# Side-chain edits in a minibinder designed against an Exaiptasia diaphana globin

The target was a globin domain-containing protein from Exaiptasia diaphana.

Target sequence: MGCACSASSFPGSLHRFGALRNTKAEDLTPRQKYILRETWNSVVEAYRQDLGISVFKRFLTMNPELKIYFKEFRSVPISEITDRHGHPNRLMTAIDEAVKEMGNSDTFYAYLYELGIRHGGFKLVISRTHFDDLRKCFVSCIMALLDGTIPFDNIEVEKAWTALFCTISTVMLKGISQHHSV

Starting binder sequence: MSELGYLARMVYVVLLDEALRRIPPSPEVREAERRAREAAAVLLENRRRREESDDDDWDDEDWEDFDEWQEAFRRFREAMHELRRARERSRRR

Predicted starting complex, target first:
Amino acid sequence: MGCACSASSFPGSLHRFGALRNTKAEDLTPRQKYILRETWNSVVEAYRQDLGISVFKRFLTMNPELKIYFKEFRSVPISEITDRHGHPNRLMTAIDEAVKEMGNSDTFYAYLYELGIRHGGFKLVISRTHFDDLRKCFVSCIMALLDGTIPFDNIEVEKAWTALFCTISTVMLKGISQHHSV
Amino acid sequence: MSELGYLARMVYVVLLDEALRRIPPSPEVREAERRAREAAAVLLENRRRREESDDDDWDDEDWEDFDEWQEAFRRFREAMHELRRARERSRRR
């Protein structure tokens, strides 16, 4: 993880492009990464789908004006959004990739940036406020699933997930901004 | 330029190592480099196609295109990982 790459300063490292490395993900500690992996692994197998649906429904309840921009949901009441709609699953896939690759994958940061570029294609200009709302929804939902089941302090777990989500949103927002600069 | 730049710069930096090395790469490294370049080409072509589309609301076909992109990126990450491991094995001594 990190020290060998840091010591070698591999020419292939993307840290030379600065922008990928200038995120709050650089602040994730080894313990935070451990907590993220352990807490995610404890819920992902059994609850991935329910979590994705719950997070997305809550997010759209907070931001009902966004629903019109999702063709698959436009005529579906929020209460009827189910696993047959793809976006909740795509969100969970992105989180799963983040947990698997955090802190040591220049390709992961490139992934989030490209994901941001593609989201810049919406008519709606996605903002930091939207990402903050999504973060709050996700953290609230996963903490509820974890309540009473994990050997970590709840505040420590919440901080770790918040930090990871800030990294995701910060890098994606850079990609969104790049798309609109064209 | 900049719209292709980040992915292209990542590929350039990772592959620049071949231009800086003093010894010819092993057959394993050369093959891994070839596969990584092919995977990158698929991603860049997908990006180009997307830039030419009308990108208003996303329908089911747009989500299928997105899913294709996500799989292509996964394969690119695997190719880059294999390349890095091949280079590490090549330097083992």
């Amino acid at each position: 993880m990190g020290c060998a790459c840091s010591a070698s300063s591999f020419p292939g490292s993307l840290h030379r492009f600065g922008a990928l490395r200038n995120t709050k993900a650089e602040d994730l500690t080894p313990r935070q990464k451990y907590i993220l992996r352990e807490t995610w692994n404890s819920v992902v197998e059994a609850y991935r789908q329910d979590l994705g649906i719950s997070v997305f429904k809550r997010f759209l309840t907070m931001n009902p004006e966004l629903k019109i921009y999702f063709k698959e949901f436009r005529s579906v009441p929020i209460s009827e959004i189910t696993d047959r709609h793809g976006h909740p699953n795509r969100l969970m896939t992105a989180i799963d990739e983040a947990v698997k690759e955090m802190g040591n994958s220049d390709t992961f940061y490139a992934y989030l940036y490209e994901l941001g570029i593609r989201h810049g294609g919406f008519k709606l200009v996605i903002s930091r406020t939207h990402f903050d709302d999504l973060r709050k929804c996700f953290v609230s939902c996963i903490m509820a699933l974890l309540d009473g089941t994990i050997p970590f302090d709840n505040i420590e777990v919440e901080k770790a997930w918040t930090a990871l989500f800030c990294t995701i949103s910060t890098v994606m927002l850079k990609g969104i901004s790049q798309h609109h600069s064209v | 330029m900049s719209e292709l730049g980040y992915l292209a710069r990542m590929v350039y930096v990772v592959l620049l190592d071949e231009a800086l090395r003093r010894i010819p790469p092993s057959p394993e490294v050369r093959e891994a480099e070839r596969r990584a370049r092919e995977a990158a080409a698929v991603l860049l072509e997908n990006r180009r196609r997307r830039e030419e589309s009308d990108d208003d609301d996303w329908d089911d076909e747009d989500w299928e295109d997105f899913d294709e992109w996500q799989e292509a990126f996964r394969r690119f990450r695997e190719a880059m990982h294999e390349l890095r491991r091949a280079r590490e094995r090549s330097r083992r001594r």

All structures were predicted, and each effect was derived by comparing these computed interfaces rather than by measurement.

## 1. Arg91Gln

Arg91Gln left predicted binding essentially unchanged, and the starting design remained the parent sequence. The binder shifted on the target, but neither side chain at this helix 3 position made a lasting contact, so the charge removed had no evident partner.

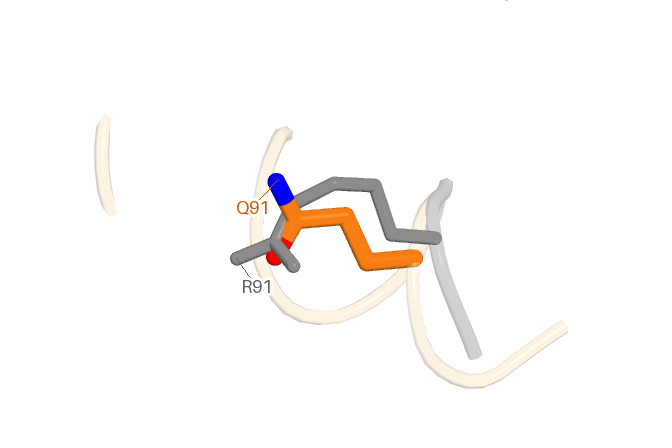
Arg91Gln, with the old side chain in gray (old binder laid onto the new pose), the new one in orange and no target residue near enough to appear in blue. Dashes in these pictures mark polar contacts in a single prediction; the discussion ignores those that don't recur across predictions.

## 2. Leu20Met

The Leu20Met mutant ranked level with the parent sequence and was set aside. The edit exchanged a branched hydrophobic side chain in helix 1 for a more flexible one, and neither engaged the target consistently.

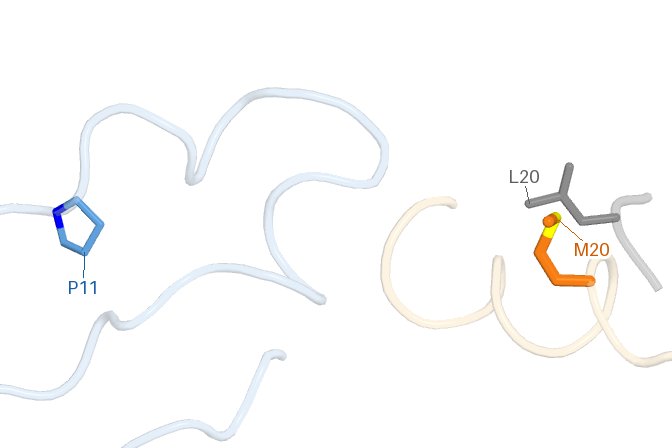
Leu20Met, shown with target Pro11.

## 3. Ala8Leu + Leu15Met

Ala8Leu + Leu15Met was computed to be neutral and was not retained. Neither helix 1 position made steady contact before or after. In a shifted pose, binder Tyr6 left target Leu20 to pack against and hydrogen-bond with Glu114, while binder Arg84 formed a salt bridge with target Asp106.

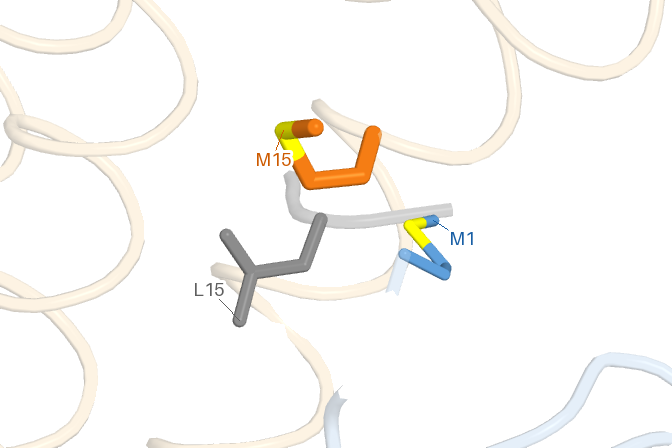
Leu15Met beside target Met1, with the old binder laid onto the new pose.

## 4. Asp17Tyr

Asp17Tyr had no appreciable predicted effect and was dropped. The aromatic ring found no stable partner from this helix 1 position, just as the carboxylate had not. Elsewhere, binder Tyr6 lost its packing against target Leu20.

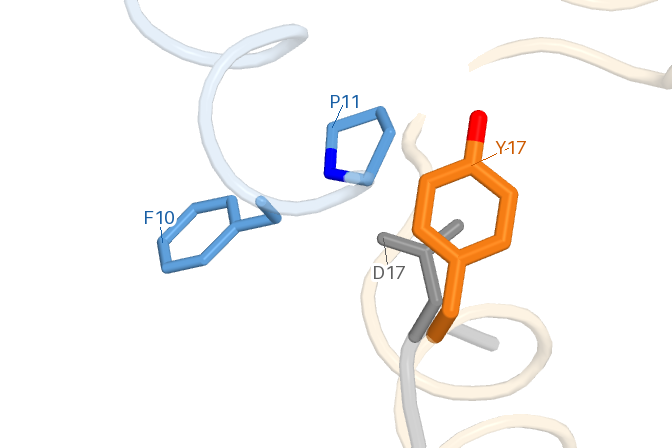
Asp17Tyr, shown with target Phe10 and Pro11.

## 5. Asp67Tyr + Phe73Tyr

Asp67Tyr + Phe73Tyr was predicted to weaken binding severely and was rejected. In helix 3 of the parent sequence, Asp67 formed a salt bridge with target Arg90, and Phe73 lay against target Ala110 and Tyr111. The mutant could not be placed reliably on the target, so its contacts were unknown. Losing the charge pair or adding a hydroxyl at a snug nonpolar contact could each have been costly, but this mutant did not separate them.

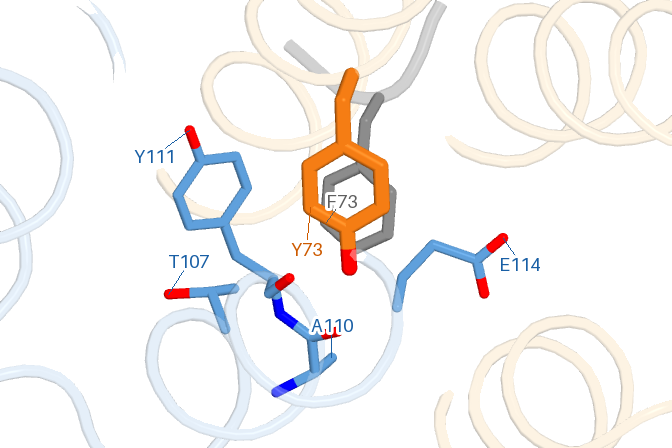
Phe73Tyr, shown with target Thr107, Ala110, Tyr111 and Glu114.

## 6. Ser2Arg

Predicted binding held steady with Ser2Arg, which was not kept. At the start of helix 1, serine had hydrogen-bonded to target Gln178. The longer arginine instead bonded to the backbone of target His179 and rested against His179 and Val182, while binder His81 gained contact with target Asn104. These additions brought no net advantage.

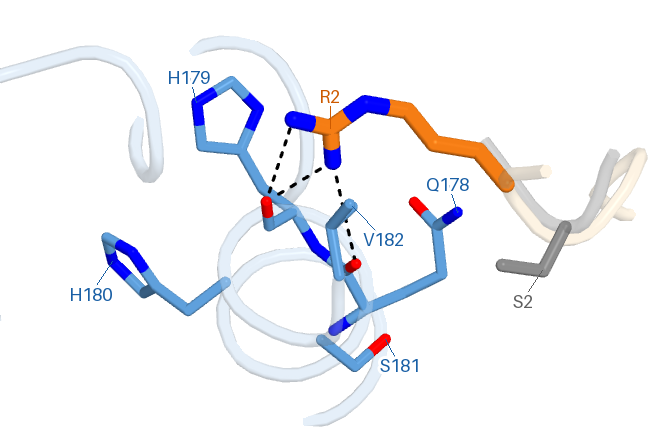
Ser2Arg, shown with target Gln178, His179, His180, Ser181 and Val182.

## 7. Arg47Lys + Phe73Leu

Arg47Lys + Phe73Leu ranked alongside the parent sequence and did not replace it. In helix 2, Arg47 had formed a salt bridge with target Glu114, whereas lysine only grazed Glu114 and Arg118. In helix 3, the smaller Leu73 kept target Tyr111 but lost Ala110.

The pose moved, breaking the salt bridge from binder Asp65 to target Arg118 and the packing of binder Trp69 and Gln70 against target Tyr111. New bonds from the binder loop, Asp57 to target Lys71 and Trp58 to the backbone of target Gly121, may have compensated.

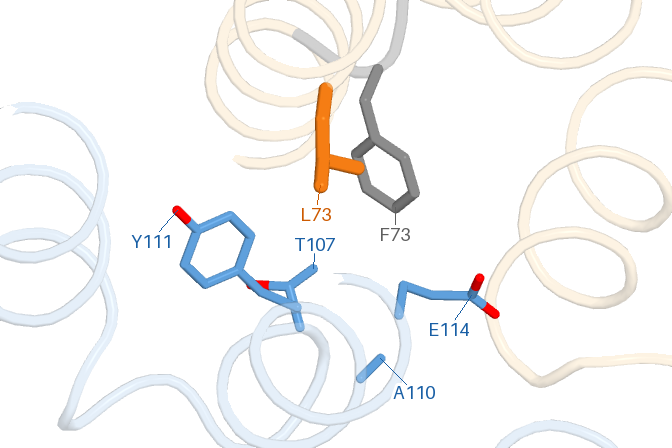
Phe73Leu, shown with target Thr107, Ala110, Tyr111 and Glu114.

## 8. Met10Tyr + Trp58Val

No clear change in binding was predicted for Met10Tyr + Trp58Val, and neither edit was carried forward. In helix 1, Met10 had touched target Asp106, Thr107 and Ala110, but the stiffer tyrosine met only Asp106. In the loop, Trp58 had leaned on target Phe122. With the pose shifted, the compact valine nestled among target Tyr69, Phe70, His87 and Phe122 and made a main-chain hydrogen bond with Tyr69. Gains in the loop may have balanced losses along helix 1.

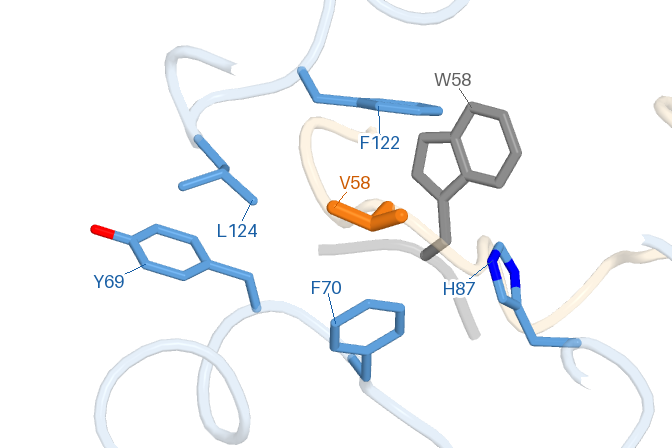
Trp58Val among target Tyr69, Phe70, His87, Phe122 and Leu124, with the old binder laid onto the new pose.

## 9. Asp17Met

Asp17Met was computed to make little difference, so the parent sequence stood. Like aspartate and tyrosine, methionine made no persistent contact from this helix 1 position, and binder Tyr6 again parted from target Leu20.

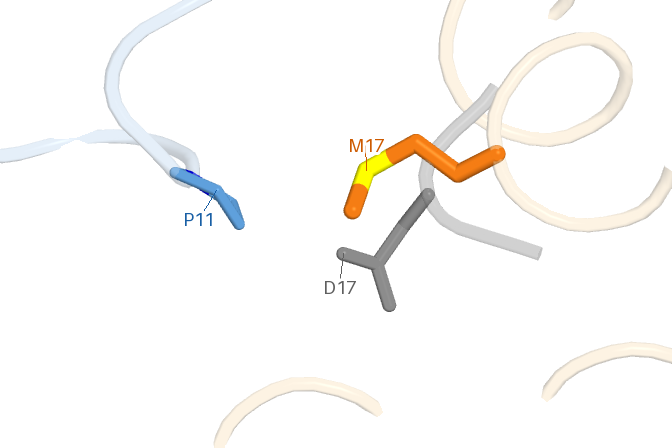
Asp17Met, shown with target Pro11.

## 10. Arg35Glu + Ala86Leu

Arg35Glu + Ala86Leu was predicted to boost binding, and this mutant became the parent sequence. Neither position 35 in helix 2 nor position 86 in helix 3 contacted the target steadily, before or after. The pose nevertheless shifted: binder Leu7 gained packing with target Arg16 and Phe17, and binder Leu15 with target Asp106. Binder Tyr6 left target Leu20 and Tyr113, and binder Met10 left target Thr107.

The benefit was presumably indirect, perhaps arising from how the binder's helices sat together, and could not be assigned to either edit.

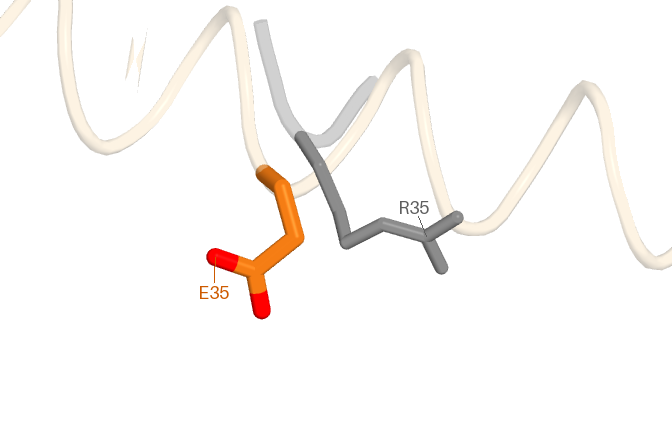
Arg35Glu, with the old binder laid onto the new pose and no target residue near enough to be drawn.

## 11. Ala8Trp

The Ala8Trp mutant ranked higher and was adopted as the parent sequence. In the shifted pose inherited from mutant 10, Ala8 of helix 1 touched only target Tyr113. Tryptophan spread across target Ala110, Tyr113 and Glu114 and hydrogen-bonded to Glu114. Its broad indole ring probably covered helical surface that a methyl group had left exposed.

Binder Leu4 also gained packing with target Ile117. Binder Glu18 traded a hydrogen bond to target Ser13 for a salt bridge with Arg21, although it approached the like-charged Asp106. The bond from binder Ser2 to target Gln178 was lost.

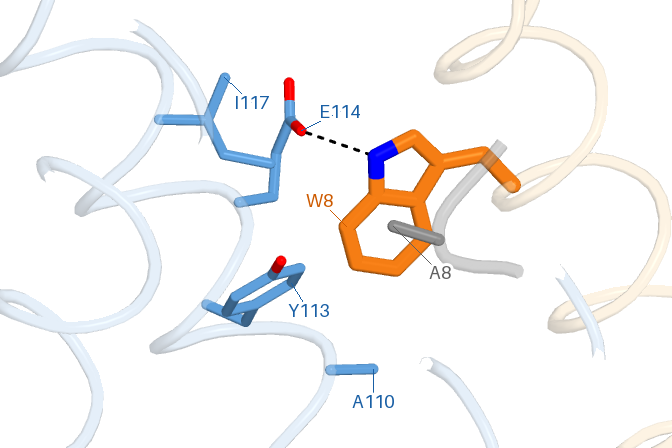
Ala8Trp, shown with target Ala110, Tyr113, Glu114 and Ile117.

## 12. Leu7Glu

Leu7Glu was computed to be favorable and was incorporated into the parent sequence. Leucine at this helix 1 position had packed against target Ser13 and Phe17, whereas glutamate lay against Arg16. An acid beside this basic residue may have helped electrostatically, although no salt bridge was seen between them.

Binder Trp8 extended onto target Ile117, from which binder Leu4 withdrew, and binder Tyr12 replaced Trp8 as a hydrogen-bond partner of target Glu114. Binder Glu18 lost its salt bridge with target Arg21. This resettling of the helix may also have contributed.

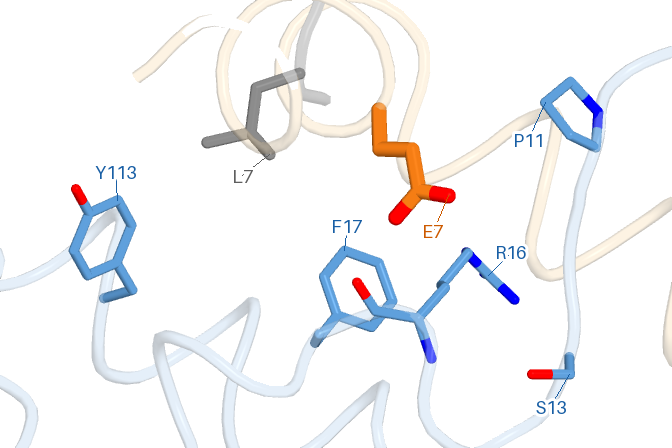
Leu7Glu, shown with target Pro11, Ser13, Arg16, Phe17 and Tyr113.

## 13. Trp8Leu + Phe73Tyr

Trp8Leu + Phe73Tyr was predicted to diminish binding sharply and was discarded. Binder Trp8 had covered target Ala110, Tyr113, Glu114 and Ile117, but leucine reached only Tyr113. Binder Phe73 had packed against target Glu97, Thr107 and Tyr111. Tyrosine kept Glu97 and Tyr111 but exchanged packing on Thr107 for a hydrogen bond to its backbone. The main-chain bond between binder Asp56 and target Lys123 also disappeared. The new hydrogen bond apparently did not make up for these losses.

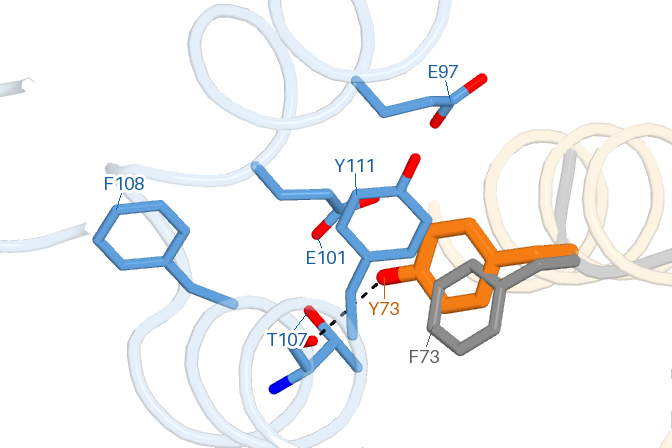
Phe73Tyr, shown with target Glu97, Glu101, Thr107, Phe108 and Tyr111.

## 14. Trp8Leu

Trp8Leu alone ranked lower than the parent sequence, so tryptophan stayed. Leucine touched target Tyr113, Glu114 and Ile117 but missed Ala110, suggesting that it was too small to cover the patch. Added contacts from binder Leu15, Asp57 and Trp58 did not offset this.

The decline was smaller than in mutant 13, implying that Tyr73 had imposed a further cost there. Its hydroxyl may have been difficult to bury, which would also fit mutant 5.

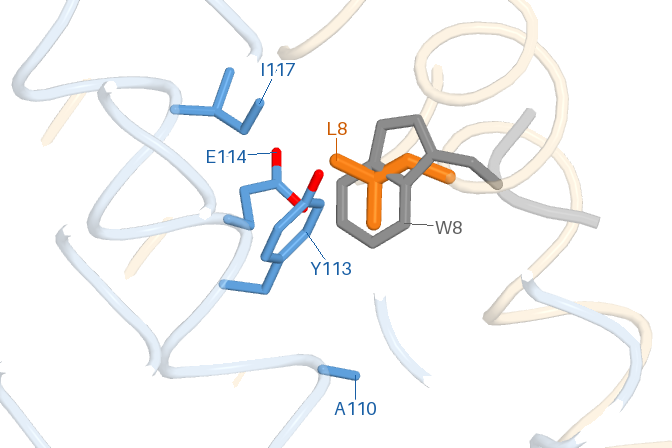
Trp8Leu, shown with target Ala110, Tyr113, Glu114 and Ile117.

## 15. Glu3Asp

Glu3Asp was predicted to leave binding much as it was, and was not adopted. Glutamate had no regular partner at this end of helix 1, and the shorter aspartate kept the charge while merely brushing target Ser8.

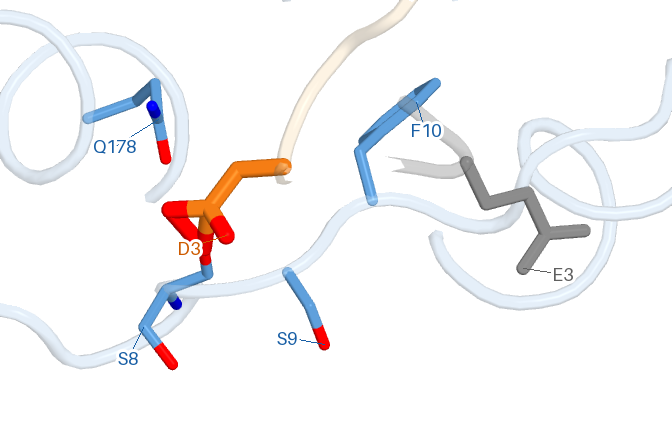
Glu3Asp near target Ser8, Ser9, Phe10 and Gln178, with the old binder laid onto the new pose.

## 16. Trp69Phe

The Trp69Phe mutant ranked about equally, and the parent sequence was retained. Both rings at this helix 3 position packed against target Tyr111, Glu114, Leu115 and Arg118, but phenylalanine lacked the indole NH that had bonded to Glu114. Binder Gln70 also lost its bond to target Tyr111, while binder Trp58 and Phe73 gained contacts with target Gly121 and Glu101, respectively. Aromatic packing appeared to matter more here than the hydrogen bond.

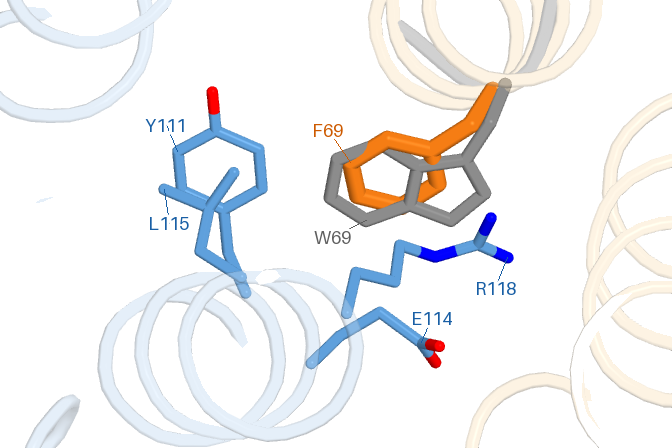
Trp69Phe, shown with target Tyr111, Glu114, Leu115 and Arg118.

## 17. Glu38Asp

The computed effect of Glu38Asp was negligible, and the edit was left out. Neither acid engaged the target steadily from this helix 2 position. Binder Trp58 gained a hydrogen bond to the backbone of target Gly121, without evident benefit.

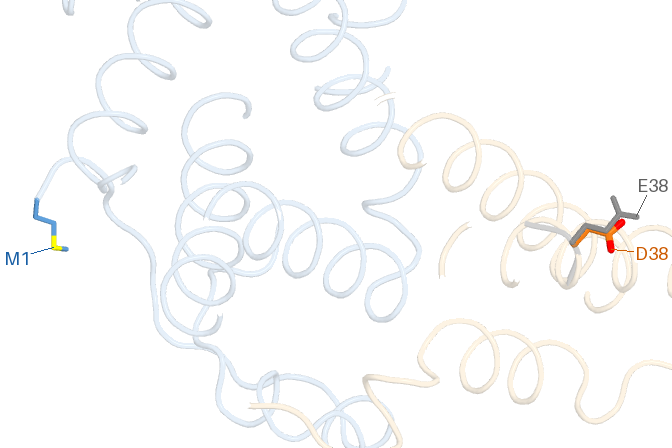
Glu38Asp, shown with target Met1.

## 18. Asn46Gln

Asn46Gln was computed to be unfavorable and was rejected. Asparagine in helix 2 had hydrogen-bonded to target Arg118, whereas glutamine hardly reached that residue. Binder Gln70 also lost its bond to the backbone of target Arg90, and binder Phe73 its packing against target Glu97. The extra methylene probably misplaced the amide, so that keeping the functional group did not keep the interaction.

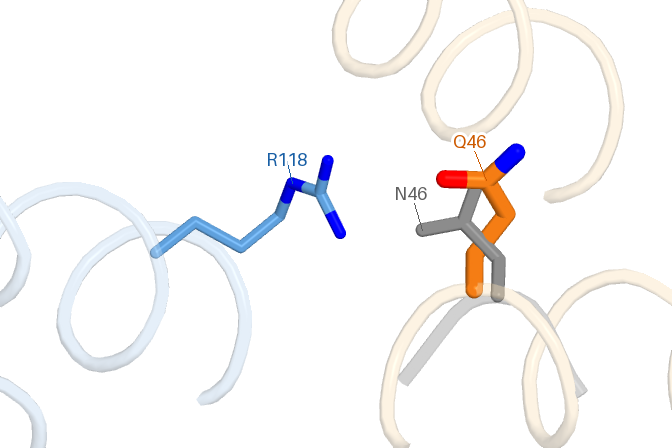
Asn46Gln, shown with target Arg118.

## The final design and the target's preferences

Mutant 12, carrying Leu7Glu + Ala8Trp + Arg35Glu + Ala86Leu, was the best design overall. It ranked far higher than the starting design, and its interface was predicted with confidence.

Final binder sequence: MSELGYEWRMVYVVLLDEALRRIPPSPEVREAEREAREAAAVLLENRRRREESDDDDWDDEDWEDFDEWQEAFRRFREAMHELRRLRERSRRR

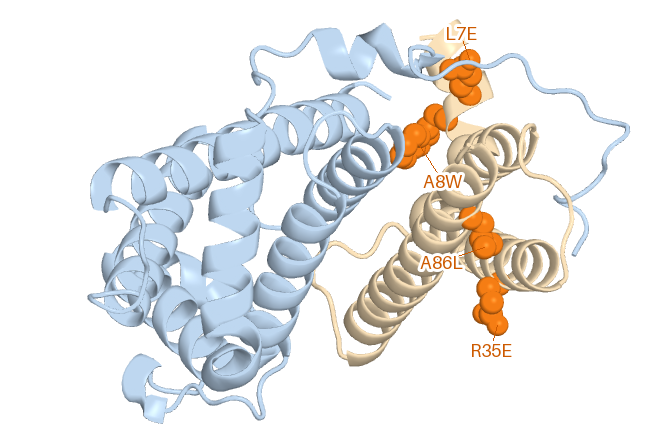
The final complex, with the target in pale blue, the binder in pale orange and the side chains that differ from the start as orange spheres.

On helix 1, the predictions favored a large aromatic at binder position 8, covering target Ala110, Tyr113, Glu114 and Ile117, and glutamate over leucine at position 7, beside target Arg16. On helix 2, they favored the short amide of Asn46 facing target Arg118. On helix 3, either tryptophan or phenylalanine suited position 69, against target Tyr111, Glu114, Leu115 and Arg118. Position 73 appeared to prefer a nonpolar side chain against target Tyr111: phenylalanine was retained, and leucine was tolerated in a double mutant.

The modelled interface also rested on binder Trp58, Trp63 and Phe66, which together covered target His87, Arg90, Leu115, His119 and Phe122. Salt bridges joined binder Arg47, Asp57, Asp67 and Arg77 to target Glu114, Lys71 and Arg74, Arg90, and Glu97, respectively, though none of these binder residues was edited alone.

The predictions argued against shrinking Trp8, lengthening Asn46 or adding a hydroxyl to Phe73. Edits away from the interface were mostly neutral, apart from Arg35Glu + Ala86Leu, which was favored as a pair and came with a change of pose.